# Fitting a minibinder to bacterial archease

We began with a helical minibinder of 69 residues, which sat with its second and third helices against a bacterial archease.

The target: MAAKRGGGRKAPAPSFSLLPHTSEASVRAHGRTWAELHMNAAKGLMALWGLDAGKAQWNEKVSFQSDTPEDLLVVWLEELVYRLSARGEVWAGGRAVEATGRSLALNASWRALGEGERPAREVKAATYHGLKVERAAGLFSATVILDV

The starting design: MRRYTRREVRELVRELLRQTRNEKVQFYLRRFLRAGRNRRLQRNLVRRLERYGSRADQYYLRIFRRYVQ

Predicted complex (target, then binder):
């Protein structure tokens, strides 16, 4: 597409402009255990960013307590958002040490963002909008809406 | 019951940002300043600030909570 600058006069002003289409995205996660639900939600967020786990560079335990499973899920995803945005740190997997409806502890693996590596889109926050952790037929499910 | 304007709240956010040494509180305060008028984002950020803020921050956090209702 070298239709570049060569023959380029400015085009006439368009009769319309496209506006940003989304300020939201979502992750729907499932798990037969609390641990699976949280790990799969985090994998969904990683997929939204287009970031692979890659090779872990260090381990760091993280733990969270909340009064509700909805808040706990948000707090966990917010840790990933914080680490990426504020520190350039990417979740590289890890193992839950404890996971209940009110607590999550894991030996998380981390890596730095690579040179030139960027998420496909910014996530400004994981939200509580419409969030409900449900269990049916032995499967936990939740949809987290993200403000992007 | 005092009502704060957007400008007043933003000044209080900046004031707390200068005072706090908690990196997560700083992160969420900076995002609050960038949130514009996105009320849902602001409410989420205030909830995060309430989780990580200290007792000394409560004066500010009550004002922020009321503002974003």
């Amino acid at each position: 597409m070298a239709a570049k600058r060569g023959g380029g006069r400015k085009a006439p002003a368009p009769s319309f402009s496209l506006l940003p289409h989304t300020s939201e995205a979502s992750v729907r996660a499932h798990g037969r255990t609390w641990a699976e639900l949280h790990m799969n939600a985090a994998k969904g967020l990683m997929a939204l960013w287009g970031l692979d786990a890659g090779k872990a560079q260090w381990n760091e335990k993280v733990s969270f307590q909340s009064d509700t499973p909805e808040d706990l899920l948000v707090v966990w995803l917010e840790e990933l958002v914080y680490r990426l945005s504020a520190r350039g740190e990417v979740w590289a997997g890890g193992r839950a040490v404890e996971a209940t409806g009110r607590s999550l502890a894991l030996n998380a693996s981390w890596r730095a963002l690579g040179e030139g590596e960027r998420p496909a889109r910014e996530v400004k926050a994981a939200t509580y909008h419409g969030l409900k952790v449900e269990r049916a037929a032995g499967l936990f499910s939740a949809t987290v809406i993200l403000d992007v | 019951m005092r009502r704060y304007t957007r400008r007043e709240v933003r000044e209080l956010v900046r004031e707390l940002l200068r005072q706090t040494r908690n990196e997560k509180v700083q992160f969420y305060l900076r995002r609050f300043l960038r949130a514009g008028r996105n009320r849902r984002l602001q409410r989420n950020l205030v909830r995060r600030l309430e989780r990580y803020g200290s007792r000394a921050d409560q004066y500010y956090l009550r004002i922020f909570r009321r503002y974003v209702q």

The binder's second helix lay along a target helix, with Lys24 and Phe27 against the target's Tyr82, while its Arg31 reached toward a neighbouring strand. The third helix presented Arg40, Arg48 and Arg51 to acidic target residues. All the structures here were computed, and every verdict rests on a prediction rather than a measured affinity.

## 1. Arg51→Asn

This change was predicted to weaken binding. On the binder's third helix, Arg51 had formed a salt bridge with the target's Asp71, hydrogen-bonded to Ser66 and the backbone of Gln65, and rested against Val75. Asparagine, shorter and uncharged, only grazed Val75, which suggested that the site needed reach and charge.

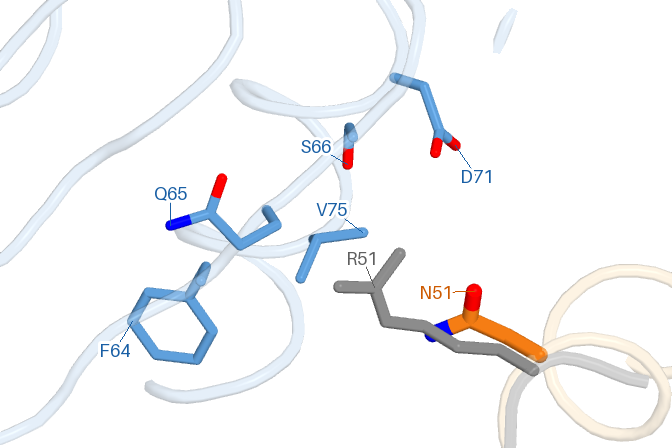
Arg51→Asn near the target's Gln65, Ser66, Asp71 and Val75, with the old side chain gray, the new one orange and target residues blue. Here and below, any dashes link polar atoms that lie close in one sampled model; only those that persist from model to model count as bonds in the text.

## 2. Arg40→Gln

Glutamine here was predicted to be harmless. Arg40, early in the third helix, had paired with the target's Glu24 and leaned on His129, whereas glutamine found no lasting partner. Those contacts seemed dispensable in this setting, but with nothing gained, we kept arginine.

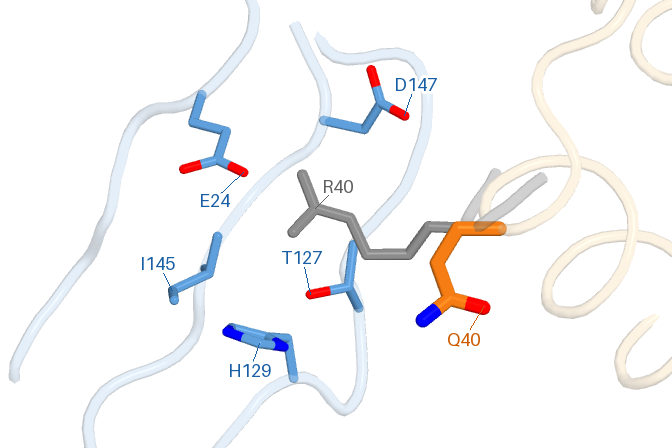
Arg40→Gln beside the target's Glu24 and His129.

## 3. Tyr52→Phe

Removing this hydroxyl brought a large predicted loss. Tyr52, on the third helix, had only brushed the target's Val75, and phenylalanine made no stable contact. Elsewhere, binder Asn38 lost its hydrogen bond to Asp147, and Arg51 its bond to Ser66. The tyrosine's own contacts did not explain so large an effect; perhaps it helped position the helix.

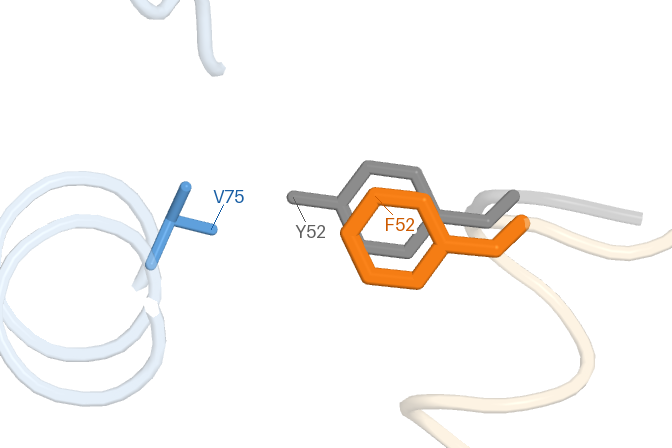
Tyr52→Phe near the target's Val75.

## 4. Glu23→Asn

Predicted binding stayed about level, and the change was not carried forward. Glu23, on the second helix, had formed a salt bridge with the target's Arg87. Asparagine gave that up and just skimmed Tyr82, so the charge pair apparently contributed little.

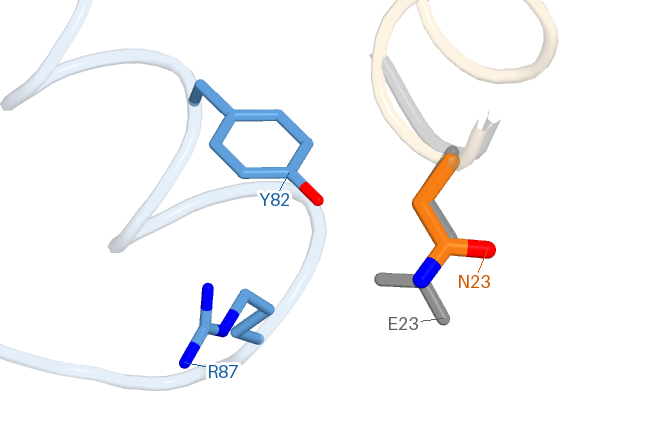
Glu23→Asn beside the target's Tyr82 and Arg87.

## 5. Glu23→Val

The valine variant underperformed in silico. Like asparagine, it lost the bridge to the target's Arg87 and made only a glancing contact with Tyr82, so the missing bridge was an unlikely explanation. Valine is nonpolar and branches close to the backbone, and either property may have suited this helical position poorly.

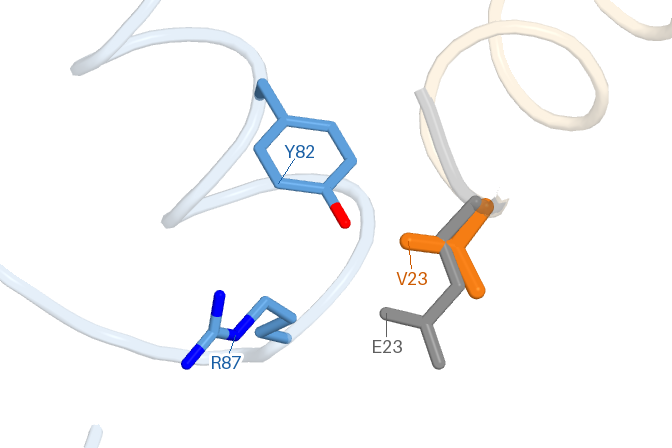
Glu23→Val beside the target's Tyr82 and Arg87.

## 6. Arg51→Lys

This variant was expected to be a much weaker binder. Yet lysine kept arginine's contacts with the target's Gln65, Ser66, Asp71 and Val75. The losses lay farther away, in the hydrogen bonds from binder Arg31 to the Val123 backbone and from Asn38 to Asp147. Charge alone seemed insufficient, and arginine's longer reach and flat tip may have seated the whole binder better.

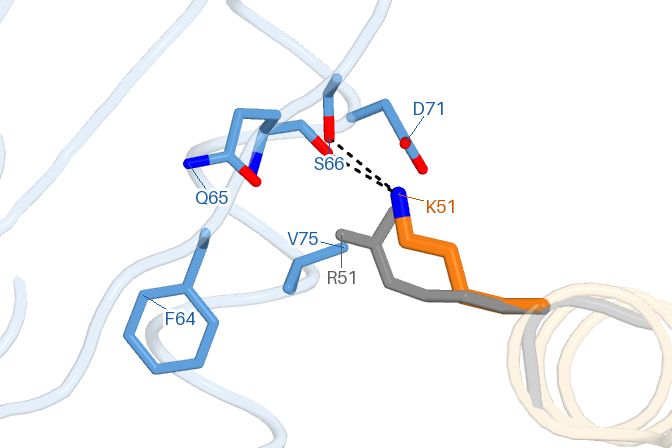
Arg51→Lys near the target's Gln65, Ser66, Asp71 and Val75.

## 7. Asn38→Asp

The prediction hardly moved, so asparagine stayed. From the loop between the second and third helices, Asn38 had hydrogen-bonded to the target's Asp147. Aspartate instead put negative charge beside negative charge. We might have anticipated a penalty, and the contacts did not explain its absence.

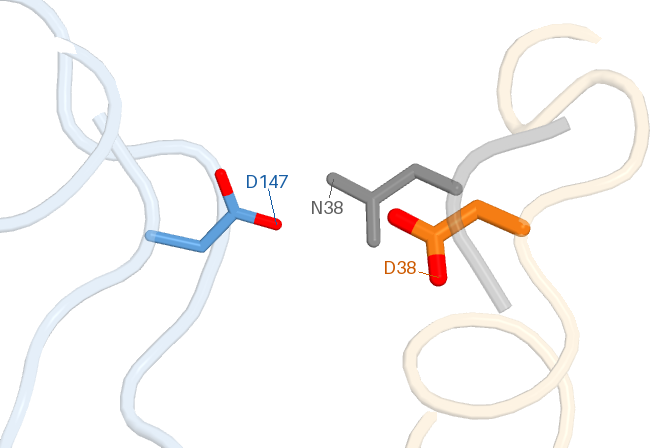
Asn38→Asp beside the target's Asp147.

## 8. Leu41→Trp

Tryptophan was predicted to be harmful. Like the leucine it replaced on the third helix, it lay against the target's Lys124. However, binder Arg31 lost its salt bridge to Glu122, and Asn38 its bond to Asp147. The bulky ring probably nudged those neighbours out of place.

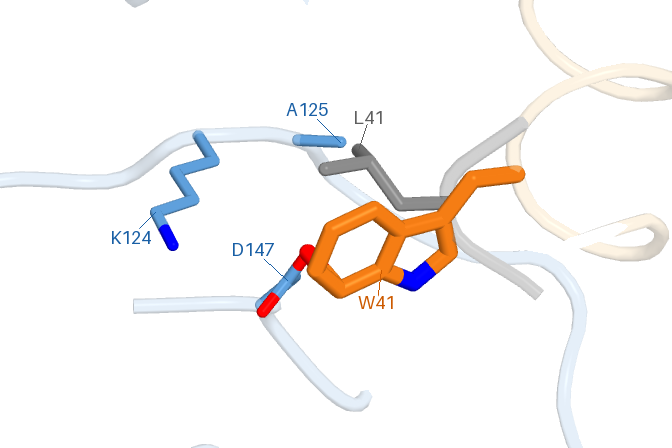
Leu41→Trp near the target's Lys124 and Asp147.

## 9. Lys24→Arg

This change gave a predicted gain and entered the working design. From the second helix, arginine did what lysine had done, pairing with the target's Glu79 and lying against Tyr82. Its flat, charged tip may have suited a carboxylate beside an aromatic ring. The contacts alone did not explain the gain, since hydrogen bonds disappeared between binder Tyr28 and Glu78, Arg31 and the Val123 backbone, and Arg51 and Ser66.

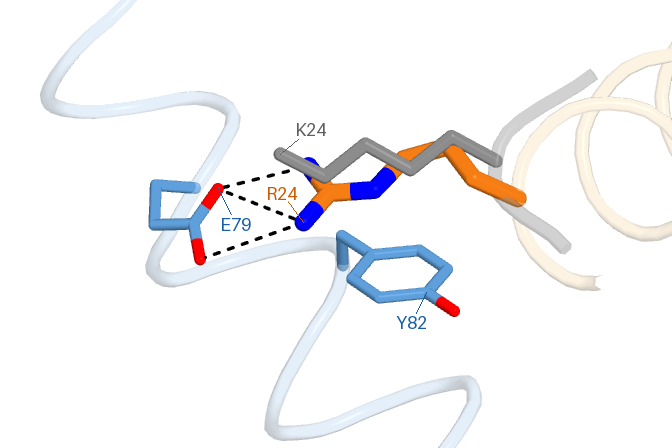
Lys24→Arg beside the target's Glu79 and Tyr82.

## 10. Arg40→Gln

With Arg24 in place, this change was predicted to weaken binding. Glutamine again abandoned the salt bridge to the target's Glu24 and found no replacement. The same substitution had been neutral earlier, so the value of this bridge seemed to depend on the rest of the interface.

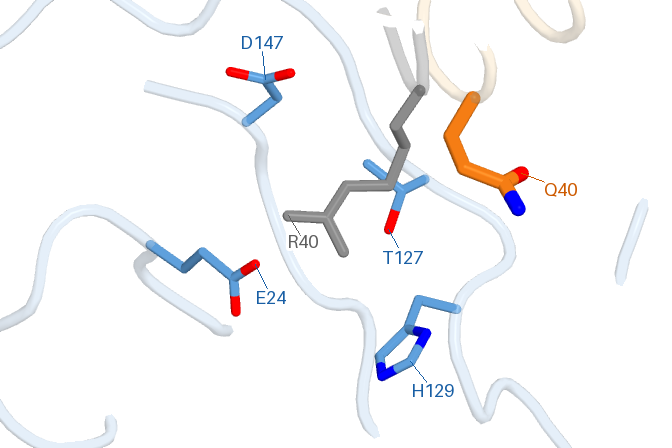
Arg40→Gln near the target's Glu24, Thr127 and His129.

## 11. Arg48→Met

The methionine variant outperformed in silico and became the working design, with Arg24 retained. On the third helix, Arg48 had formed a salt bridge with the target's Asp71, hydrogen-bonded to Tyr128 and touched Glu78. Methionine dropped the polar bonds and nestled against Glu78 and Tyr128.

Meanwhile, binder Tyr28 regained its bond to Glu78, Arg31 its bond to the Val123 backbone, and Arg40 its contact with His129. A flexible nonpolar chain may have fitted this space better, especially as Arg51 already supplied a partner for Asp71.

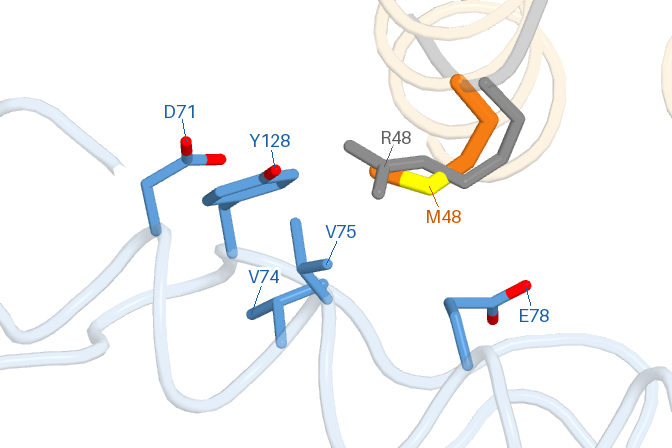
Arg48→Met among the target's Asp71, Glu78 and Tyr128.

## 12. Leu41→Ile

Small as it looked, this change brought a large predicted loss. Leucine had been touching the target's Lys124 and Asp147, and isoleucine kept only Asp147. Binder Asn44 picked up Tyr128, but Met48 lost it, while Arg31 and Asn38 lost their bonds to Ser85 and Asp147 respectively. As the two side chains are isomers, shape was the likely cause.

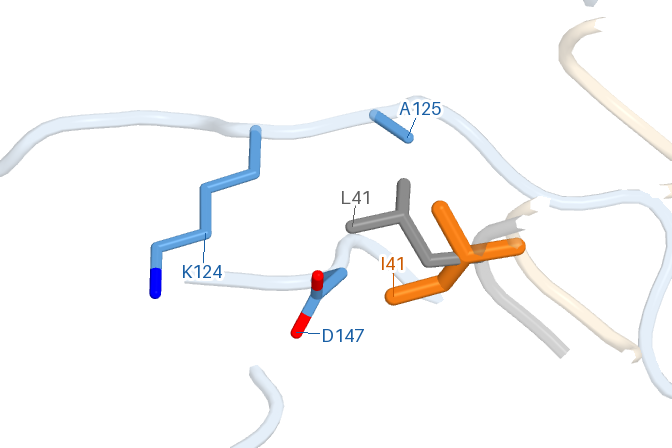
Leu41→Ile near the target's Lys124 and Asp147.

## 13. Tyr28→Phe

Phenylalanine was expected to make a weaker binder. Tyr28, on the second helix, had hydrogen-bonded to the target's Glu78, which the bare ring could only brush. Binder Arg40 gained contact with Thr127, but Met48 left Tyr128 and Arg24 came near the like-charged Arg83. The hydroxyl seemed to help hold this arrangement.

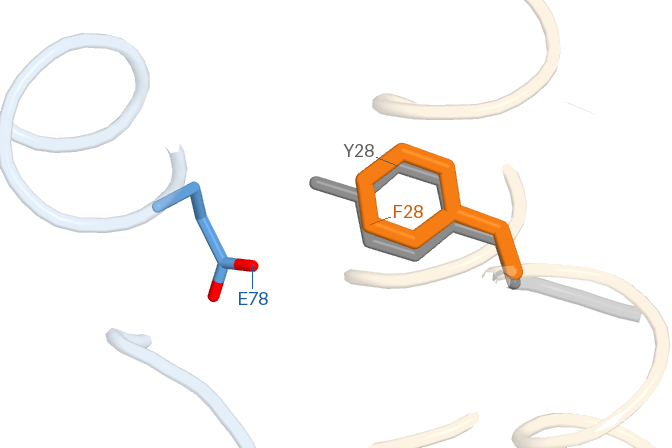
Tyr28→Phe beside the target's Glu78.

## 14. Arg51→Asn

In the working design with Arg24 and Met48, asparagine was predicted to weaken binding sharply. It surrendered the bonds to the target's Gln65, Ser66 and Asp71, merely grazing Val75 and Tyr128. Binder Met48 gained Val75, but Phe27 and Arg31 lost Ser85, Arg31 lost Glu122, and Arg24 approached Arg83. The penalty may have exceeded that of trial 1 because Arg48 was no longer there to pair with Asp71.

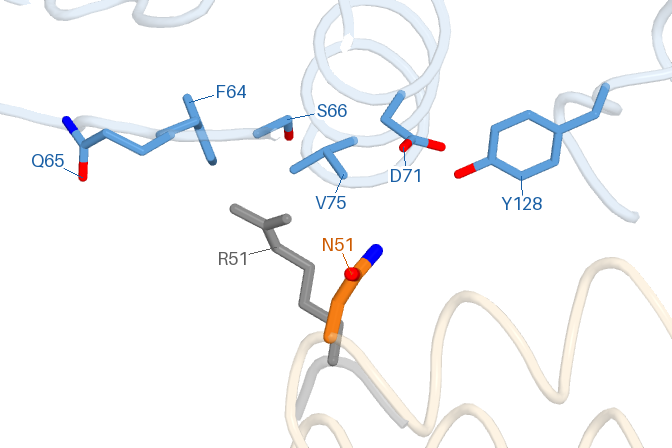
Arg51→Asn near the target's Gln65, Ser66, Asp71, Val75 and Tyr128.

## 15. Val68→Leu

This change was predicted to be harmless, and we left it behind. Neither side chain, near the end of the fourth helix, made lasting contact with the target, so the extra carbon presumably had little to influence.

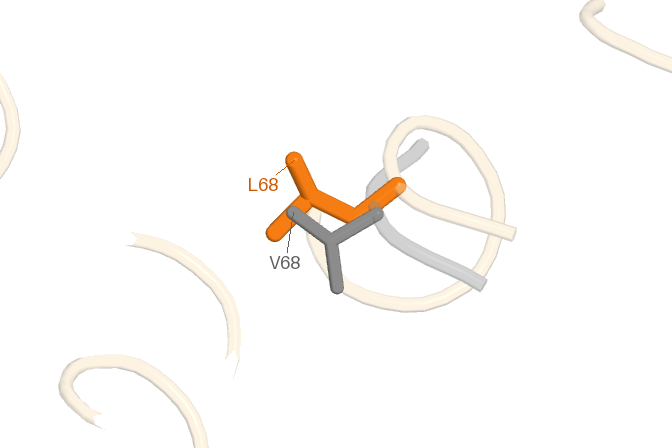
Val68→Leu, with no target residue close enough to be drawn.

## 16. Met48→Ala

Trimming this side chain gave a predicted loss. Methionine had rested on the target's Glu78 and Tyr128, and alanine reached neither. Its benefit therefore seemed to involve filling the space, beyond simply removing arginine's charge.

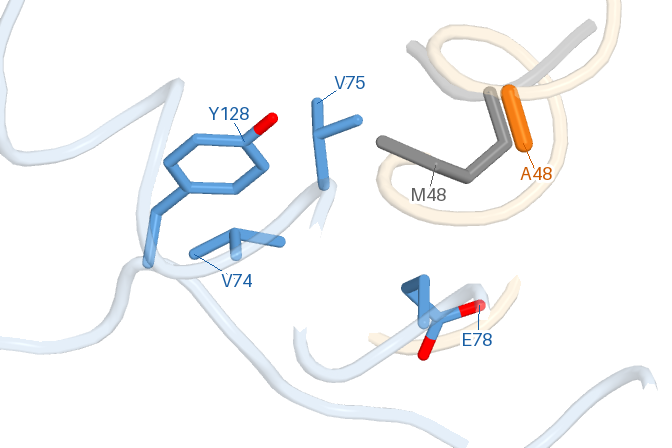
Met48→Ala near the target's Glu78 and Tyr128.

## 17. Arg24→Trp

Tryptophan here was predicted to be very harmful. Arginine had paired with the target's Glu79 and lain against Tyr82, but this variant could not be placed reliably on the target, leaving no new contacts to interpret. Lost charge, added bulk or both could have been responsible.

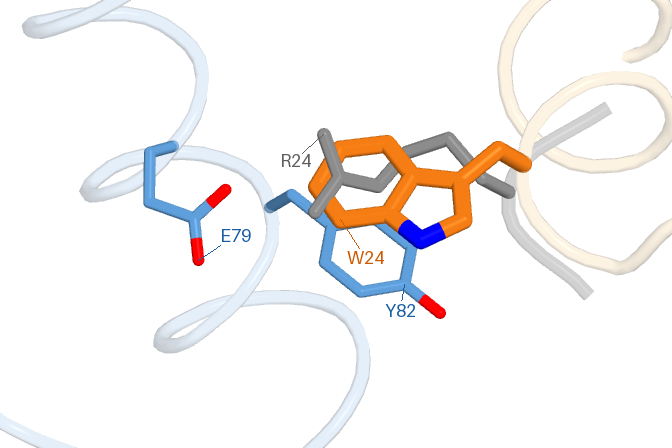
Arg24→Trp near the target's Glu79 and Tyr82.

## 18. Leu41→Ser

Serine underperformed in silico. It hydrogen-bonded to the target's Asp147 but gave up leucine's contact with Lys124. The surroundings shifted too: binder Phe27 gained Val81, Arg40 gained Thr127, and Asn44 traded Thr127 for a bond to Glu78, while Tyr28 and Arg31 lost their bonds to Glu78 and Ser85 respectively. Together with tryptophan and isoleucine, this suggested a site particular about both size and shape.

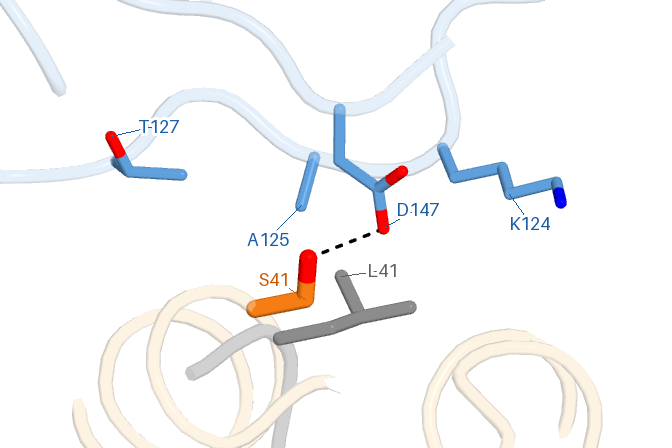
Leu41→Ser near the target's Lys124, Thr127 and Asp147.

## 19. Tyr28→Met

This variant was expected to be a far weaker binder. Methionine lost the hydrogen bond to the target's Glu78 and scarcely reached it. Binder Glu23 gained a hold on Tyr82, but Arg24 neared Arg83, and Arg31 lost its bonds to Ser85, Glu122 and the Val123 backbone. Since phenylalanine had cost less, both the ring and the hydroxyl probably mattered.

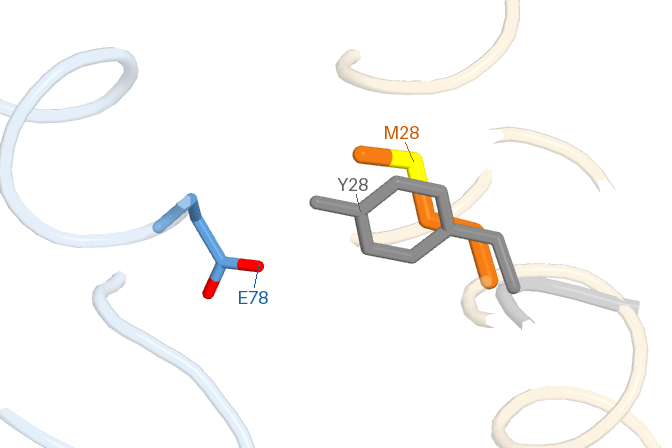
Tyr28→Met beside the target's Glu78.

## What the predictions favored

The best design carried Lys24→Arg and Arg48→Met. It was expected to be a much stronger binder than the starting design, and its interface was modelled with confidence.

Its sequence: MRRYTRREVRELVRELLRQTRNERVQFYLRRFLRAGRNRRLQRNLVRMLERYGSRADQYYLRIFRRYVQ

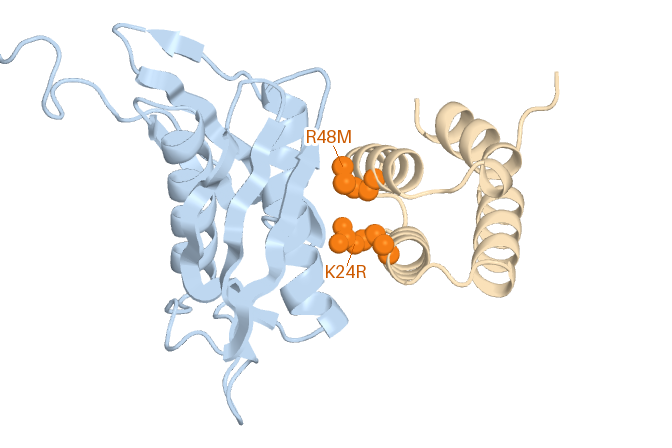
The final complex, with the target pale blue, the binder pale orange and the changed side chains, Arg24 and Met48, as orange spheres.

The predictions favored arginine over lysine at two acidic sites, with binder position 24 facing the target's Glu79 and Tyr82, and position 51 facing Asp71 and the Ser66 loop. Between them, they preferred Tyr28 donating a hydrogen bond to Glu78, and a long nonpolar Met48 against Glu78 and Tyr128. They also favored Leu41 against Lys124, Tyr52 despite its slight contact and, once Arg24 was present, Arg40 opposite Glu24.

Binder Phe27, on the target's Tyr82, Ser85 and Ala86, and Arg31, linking Ser85 to the stretch from Glu122 to Lys124, also carried the modelled interface, although neither was varied. Positions 23, 38 and 68 each tolerated a similar side chain.

The predictions argued against tryptophan at 24 or 41, early branching at 23 or 41, short side chains at 41, 48 or 51, and removing the hydroxyl at 28 or 52. Above all, they favored side chains that fitted this surface closely, for even a chemically similar replacement could unsettle contacts well across the interface.